The target is a family IIB hydrolase of the haloacid dehalogenase (HAD) superfamily from Holdemania filiformis, and the sequence used here may represent one domain of the protein.

Target sequence: MKAQIEKETKVMIKGIVMDLDQTLLHNDKQISRYTLQVLEQAKRQGLTLFFATGRSVMRIENYRRQVHPEGLICLNGGLNLWQGQRVSQYPLNPSLVKSVVERLNGLSGCRLTLTYADTIFTNDPQTRHDDPIYHRADLPGCPMDSVLKISINLDSDQEAAWLNSLDCTCLANAHEPGYYVLVSSVVSKLTGARDLCRRCGLDLSELAVFGDDFNDLPLLQNCGIGIAVMNAHPEVKAAASQTCFSNEQDGPAHWIAEVLLKEKPEF

The binder is a 116-residue nanobody, numbered sequentially rather than by an antibody scheme.

Starting sequence: QLQLVESGGGLVQAGGSLRLSCTASGSTVRSGWFRQGPGKEREFVAYIWTDNGNAYYADSVKGRFTISRDNAKNTLYLQMNSLKSEDTAVYYCAAAKSILGPFNVWGKGTRVTVSS

The site on the target is largely helical, taking in Phe214, Asn215, Leu217, Pro218 and Gln221 in one stretch and Pro234, Glu235, Ala238 and Ala239 in another. It extends to strand residues Thr169 and Leu171 and loop residues Asn76 and Ser188. All structures and binding effects described here are computed predictions, not measurements. Each candidate is made from, and compared with, the best design so far, called the working design.

The first candidate combines Ser98Gly and Gly101Met, and the predicted outcome is a large loss in binding. In the starting nanobody, Ser98 rests against target Thr169, while Gly101 only grazes Leu171 and Phe214. The variant cannot be placed on the target with confidence. Glycine may loosen the binding loop, or methionine may crowd it, but the two effects cannot be separated.

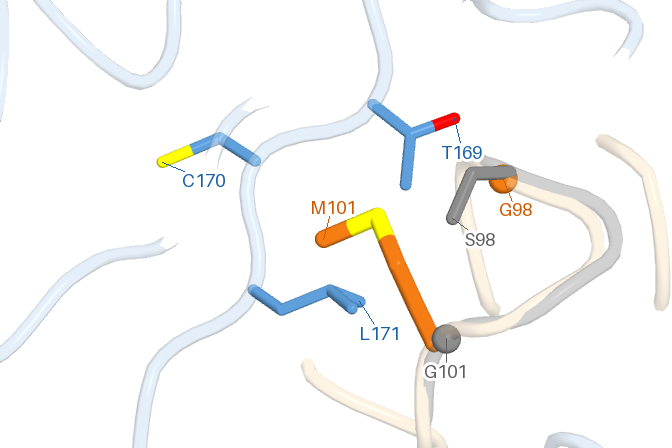
Ser98Gly and Gly101Met are shown near target Thr169, Cys170 and Leu171, with old side chains gray, new ones orange and target residues blue. Here and below, any dashes link polar atoms that lie close in one sampled model; a bond that most other predictions lack is treated as absent in the text.

The Tyr56Met and Pro102Ser variant shows better predicted binding and becomes the working design. Met56 meets target Gln221, Ala238 and Ala239 as the tyrosine did, and Ser102 keeps the proline's contact with Phe214. Nanobody Tyr47 loses its hydrogen bond to target Gln221. These contacts do not explain the gain, and neither change can be credited alone.

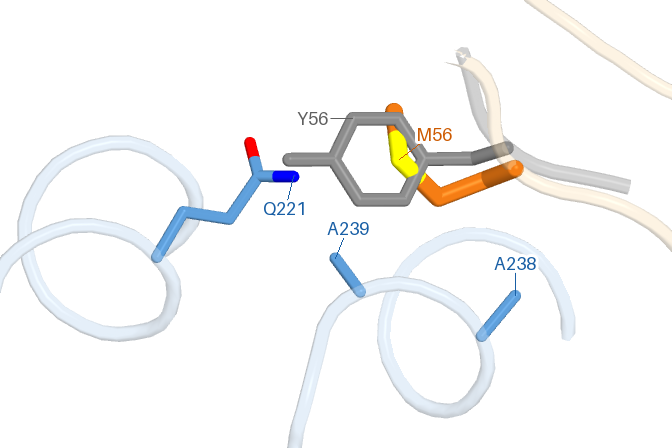
Tyr56Met is shown against target Gln221, Ala238 and Ala239.

Leu100Ile is predicted to stabilize the complex, and it is carried forward. Like leucine, isoleucine sits among target Asn76, Thr169, Leu171, Ser188 and Asn215, but it also recovers a backbone-to-backbone hydrogen bond with Asn215 that was present at the start. Nearby, nanobody Lys97 gains a hydrogen bond to the backbone of target Asn164, and Ile99 shifts from target Pro218 to Ser188. Branching closer to the backbone may settle the loop in a more suitable conformation while preserving its hydrophobic bulk.

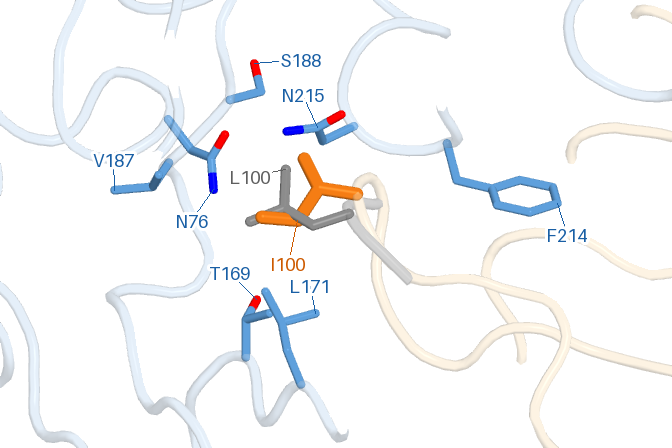
Leu100Ile is shown among target Asn76, Thr169, Leu171, Ser188 and Asn215.

Compared with the working design, the candidate carrying Ile100Phe and Ser102Leu shows a large loss of predicted affinity. No reliable binding arrangement emerges. Both changes add bulk, so the phenyl ring may overfill the space between target Leu171 and Asn215, or leucine may fit poorly where serine lay against Phe214.

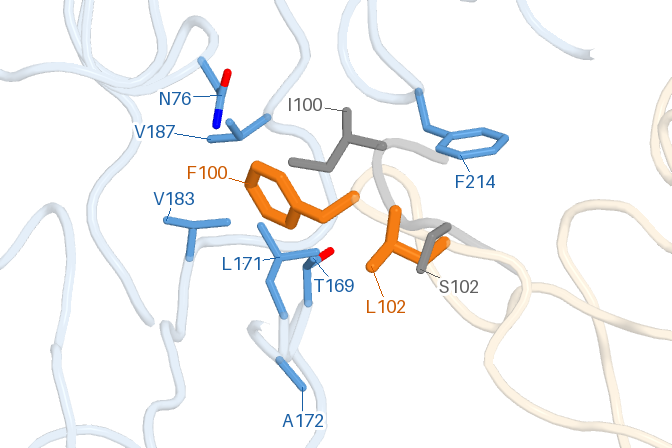
Ile100Phe and Ser102Leu are laid onto the earlier design's pose, near target Thr169, Leu171, Val183 and Phe214.

For Tyr47Leu with Ile100Pro, the computed outcome is a large loss, and the nanobody's position becomes uncertain. In the working design, Tyr47 lies against target Glu235 and hydrogen bonds to its backbone, a bond that a leucine side chain cannot make. Proline lacks an amide hydrogen and constrains the backbone at the residue that bonds to target Asn215. Either change could account for the result.

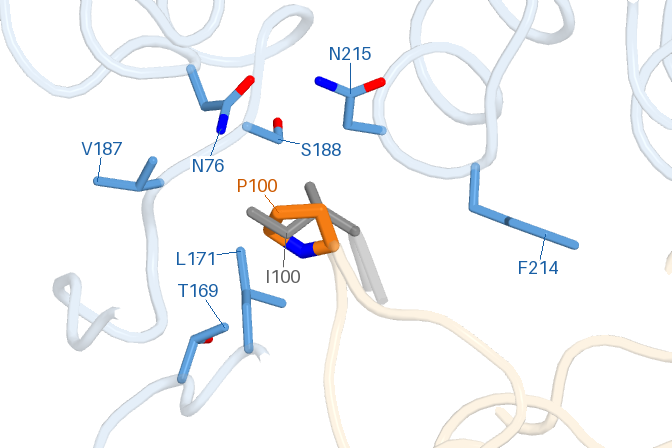
Ile100Pro is laid onto the earlier design's pose, among target Asn76, Thr169, Leu171 and Asn215.

The Ser98Thr and Ile100Leu variant shows much poorer predicted binding, with no dependable model of the complex. Restoring leucine presumably gives up the earlier gain, yet the second candidate had Leu100 and still adopted a defined position. Ser98Thr is the only difference between those two designs, which suggests that an extra methyl group is poorly tolerated beside target Thr169, at least with leucine at position 100.

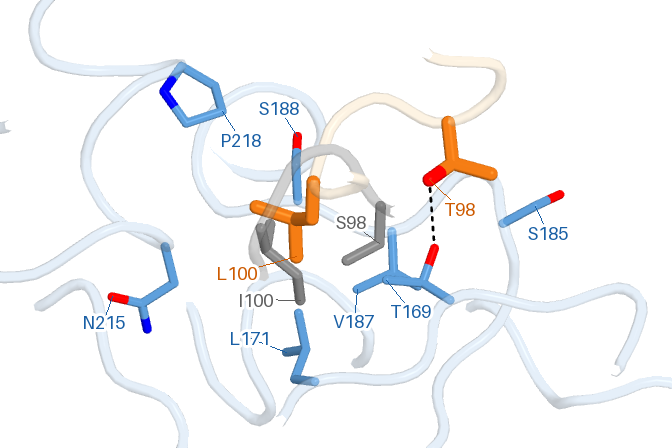
Ser98Thr and Ile100Leu are shown near target Thr169, Leu171, Ser188 and Asn215.

Together, Arg30Ala and Ile100Val are expected to destabilize the complex severely. Before the changes, Arg30 leans on target Leu217 and Ile100 occupies the space lined by Thr169 and Leu171; afterwards, no contacts can be assigned reliably. Both side chains become shorter, so lost packing at either position is a plausible cause.

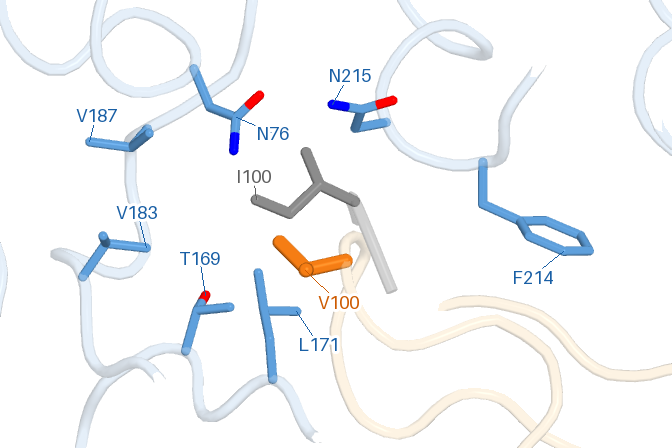
Ile100Val is laid onto the earlier design's pose, near target Asn76, Thr169, Leu171 and Asn215.

Relative to the working design, the nanobody carrying Tyr47Arg shows a steep fall in predicted affinity and has no convincing placement. Arginine might seem a natural partner for target Glu235, but the tyrosine engages that residue through packing and a hydrogen bond to its backbone. A flexible, charged side chain probably cannot reproduce the geometry of the rigid ring.

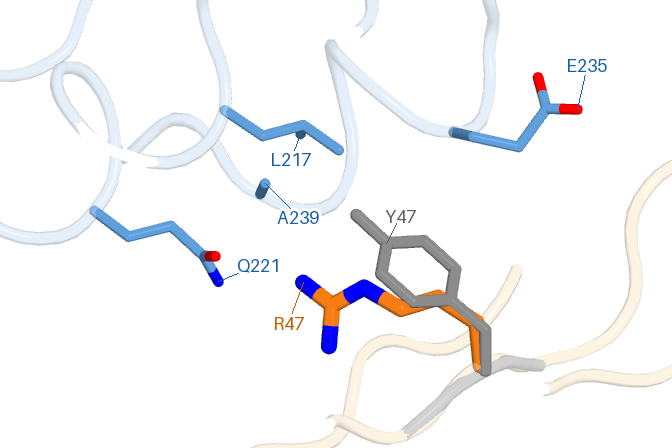
Tyr47Arg is laid onto the earlier design's pose, beside target Leu217, Gln221, Glu235 and Ala239.

Pairing Arg30Met with Trp49Met gives a candidate predicted to bind far worse. Both original residues touch target Leu217, and Trp49 also hydrogen bonds to Gln221. Methionine could in principle suit a leucine surface, but the variant finds no well-supported orientation. Altered shape or the removal of polar groups may be responsible, at either position.

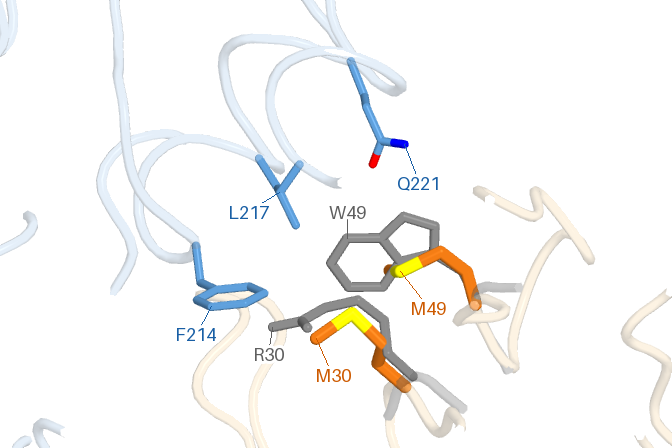
Arg30Met and Trp49Met are shown near target Phe214, Leu217 and Gln221.

The predicted outcome for Trp49Gln with Met56Tyr is a gain, and this candidate becomes the working design. Gln49 only brushes target Gln221, giving up the tryptophan's hydrogen bond to it and its contact with Leu217. Met56, which by now touches only target Ala238 and Ala239, gives way to the original tyrosine, which also reaches Gln221. The broader ring may make up for the contacts lost at position 49, although this comparison alone cannot assign the credit.

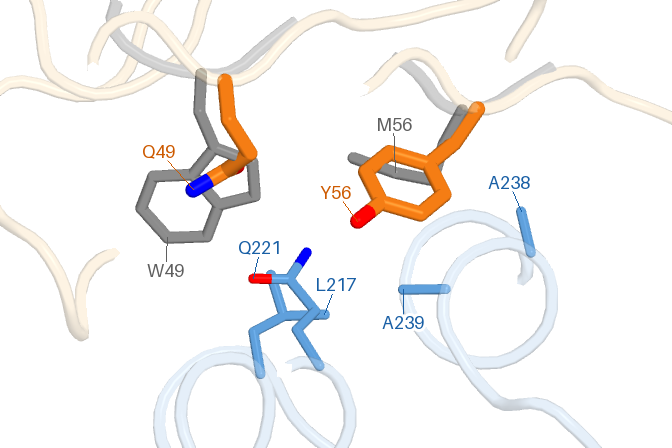
Trp49Gln and Met56Tyr are shown against target Leu217, Gln221, Ala238 and Ala239.

The Arg30Tyr variant shows far poorer computed binding. It retains a defined position, with tyrosine resting on target Leu217 as arginine did. The differences lie elsewhere: nanobody Ile99 picks up target Pro218, and Ile100 loses touch with target Asn76. The ring may displace that loop indirectly, though such modest shifts do not fully explain so large a loss.

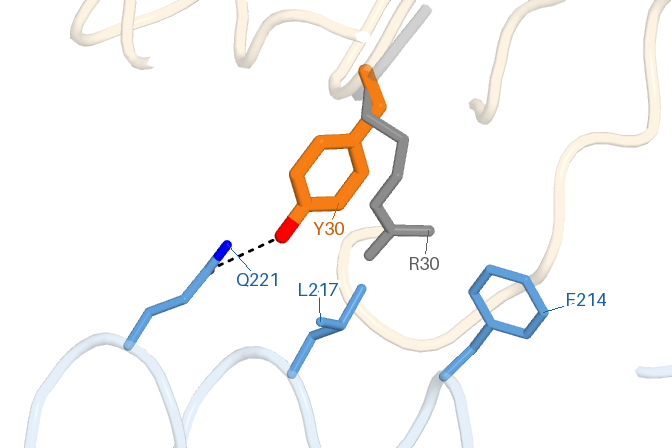
Arg30Tyr is shown beside target Phe214, Leu217 and Gln221.

Ile99Val combined with Phe103Thr is predicted to destabilize the complex greatly, leaving its geometry unresolved. In the working design, Ile99 contacts target Ser188, while Phe103 spans Phe214 and Glu235 and so links the two helical stretches. Threonine is probably too small to form that bridge, but the shorter side chain at position 99 may also contribute.

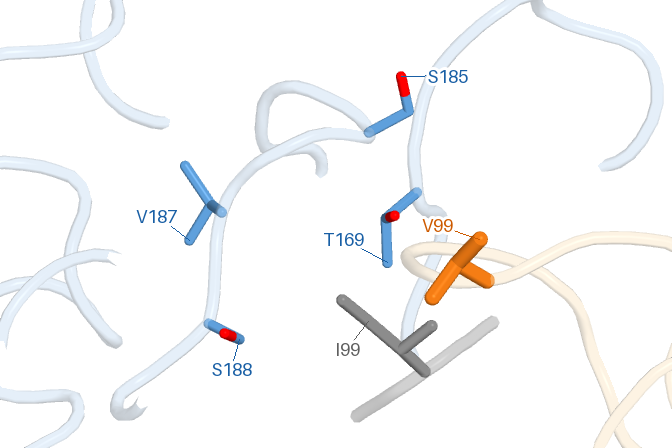
Ile99Val is laid onto the earlier design's pose, near target Thr169, Ser185, Val187 and Ser188.

Against the working design, the candidate carrying Tyr56Met alone shows a large loss of modelled affinity. Methionine keeps target Ala238 and Ala239 but no longer reaches Gln221, and a new hydrogen bond from nanobody Gln49 to Gln221 does not compensate. The same change was part of an improvement earlier, when it came with Pro102Ser and position 49 was tryptophan. That gain may have come from the serine, or methionine may be adequate only while the large Trp49 is present.

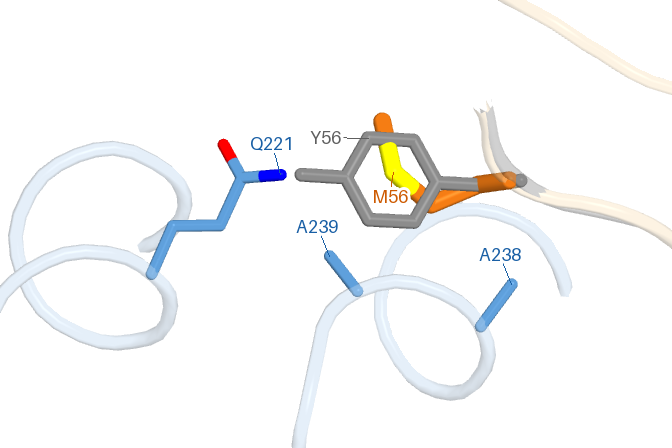
Tyr56Met is shown beside target Gln221, Ala238 and Ala239.

With Phe103Leu, predicted binding is far worse, and no trustworthy complex is obtained. Leucine preserves hydrophobic character but removes the flat ring that lay against target Phe214 and Glu235. Since this is the only change, the result suggests that the position needs the reach or aromatic shape of phenylalanine.

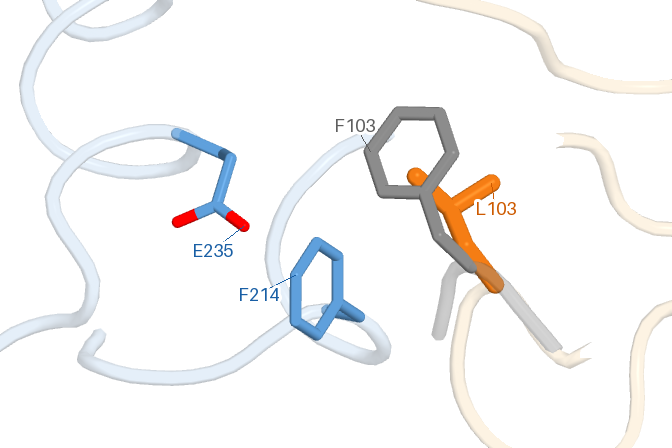
Phe103Leu is laid onto the earlier design's pose, next to target Phe214 and Glu235.

The best design overall is therefore the tenth candidate, which differs from the start by Trp49Gln, Leu100Ile and Pro102Ser. It is predicted to bind far better than the starting nanobody, and its interface is modelled with confidence, including a restored hydrogen bond from Tyr47 to target Gln221.

Final sequence: QLQLVESGGGLVQAGGSLRLSCTASGSTVRSGWFRQGPGKEREFVAYIQTDNGNAYYADSVKGRFTISRDNAKNTLYLQMNSLKSEDTAVYYCAAAKSIIGSFNVWGKGTRVTVSS

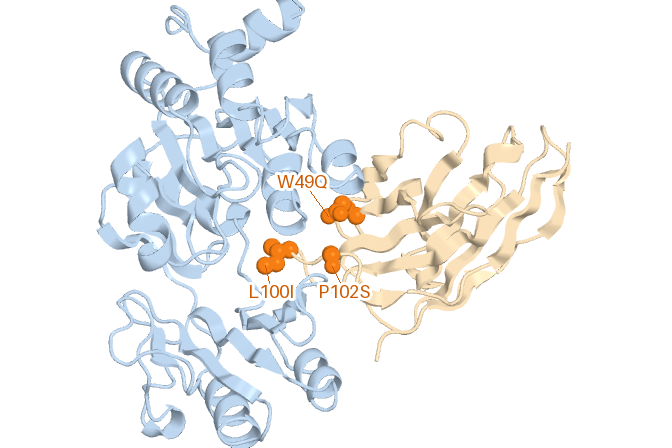
The whole final complex is shown with the target pale blue, the nanobody pale orange and the side chains that differ from the start as orange spheres.

For this target, the predictions favor a binder that covers the helices with aromatic side chains and fits a compact loop against the neighboring strand. On the helical side, nanobody Tyr47 hydrogen bonds to target Gln221 and the Glu235 backbone, Tyr56 covers Gln221, Ala238 and Ala239, and Phe103 bridges Phe214 and Glu235. Each of these three suffers a large predicted loss under the non-aromatic replacement tested on its own. Nanobody Phe34 and Phe44 also contact the Glu235 region but remain untested. Arg30 is preferred to tyrosine against target Leu217, whereas position 49 accepts a smaller, polar glutamine when Tyr56 is present.

In the nanobody's loop, the predictions favor isoleucine at position 100, nestled against target Thr169 and Leu171 with its backbone bonded to Asn215, and flanked by Ser98, Ile99, Gly101 and Ser102. They argue against threonine at position 98. They also disfavor phenylalanine, valine or proline at position 100 and larger hydrophobic residues at 101 and 102, although the evidence against these comes only from paired changes.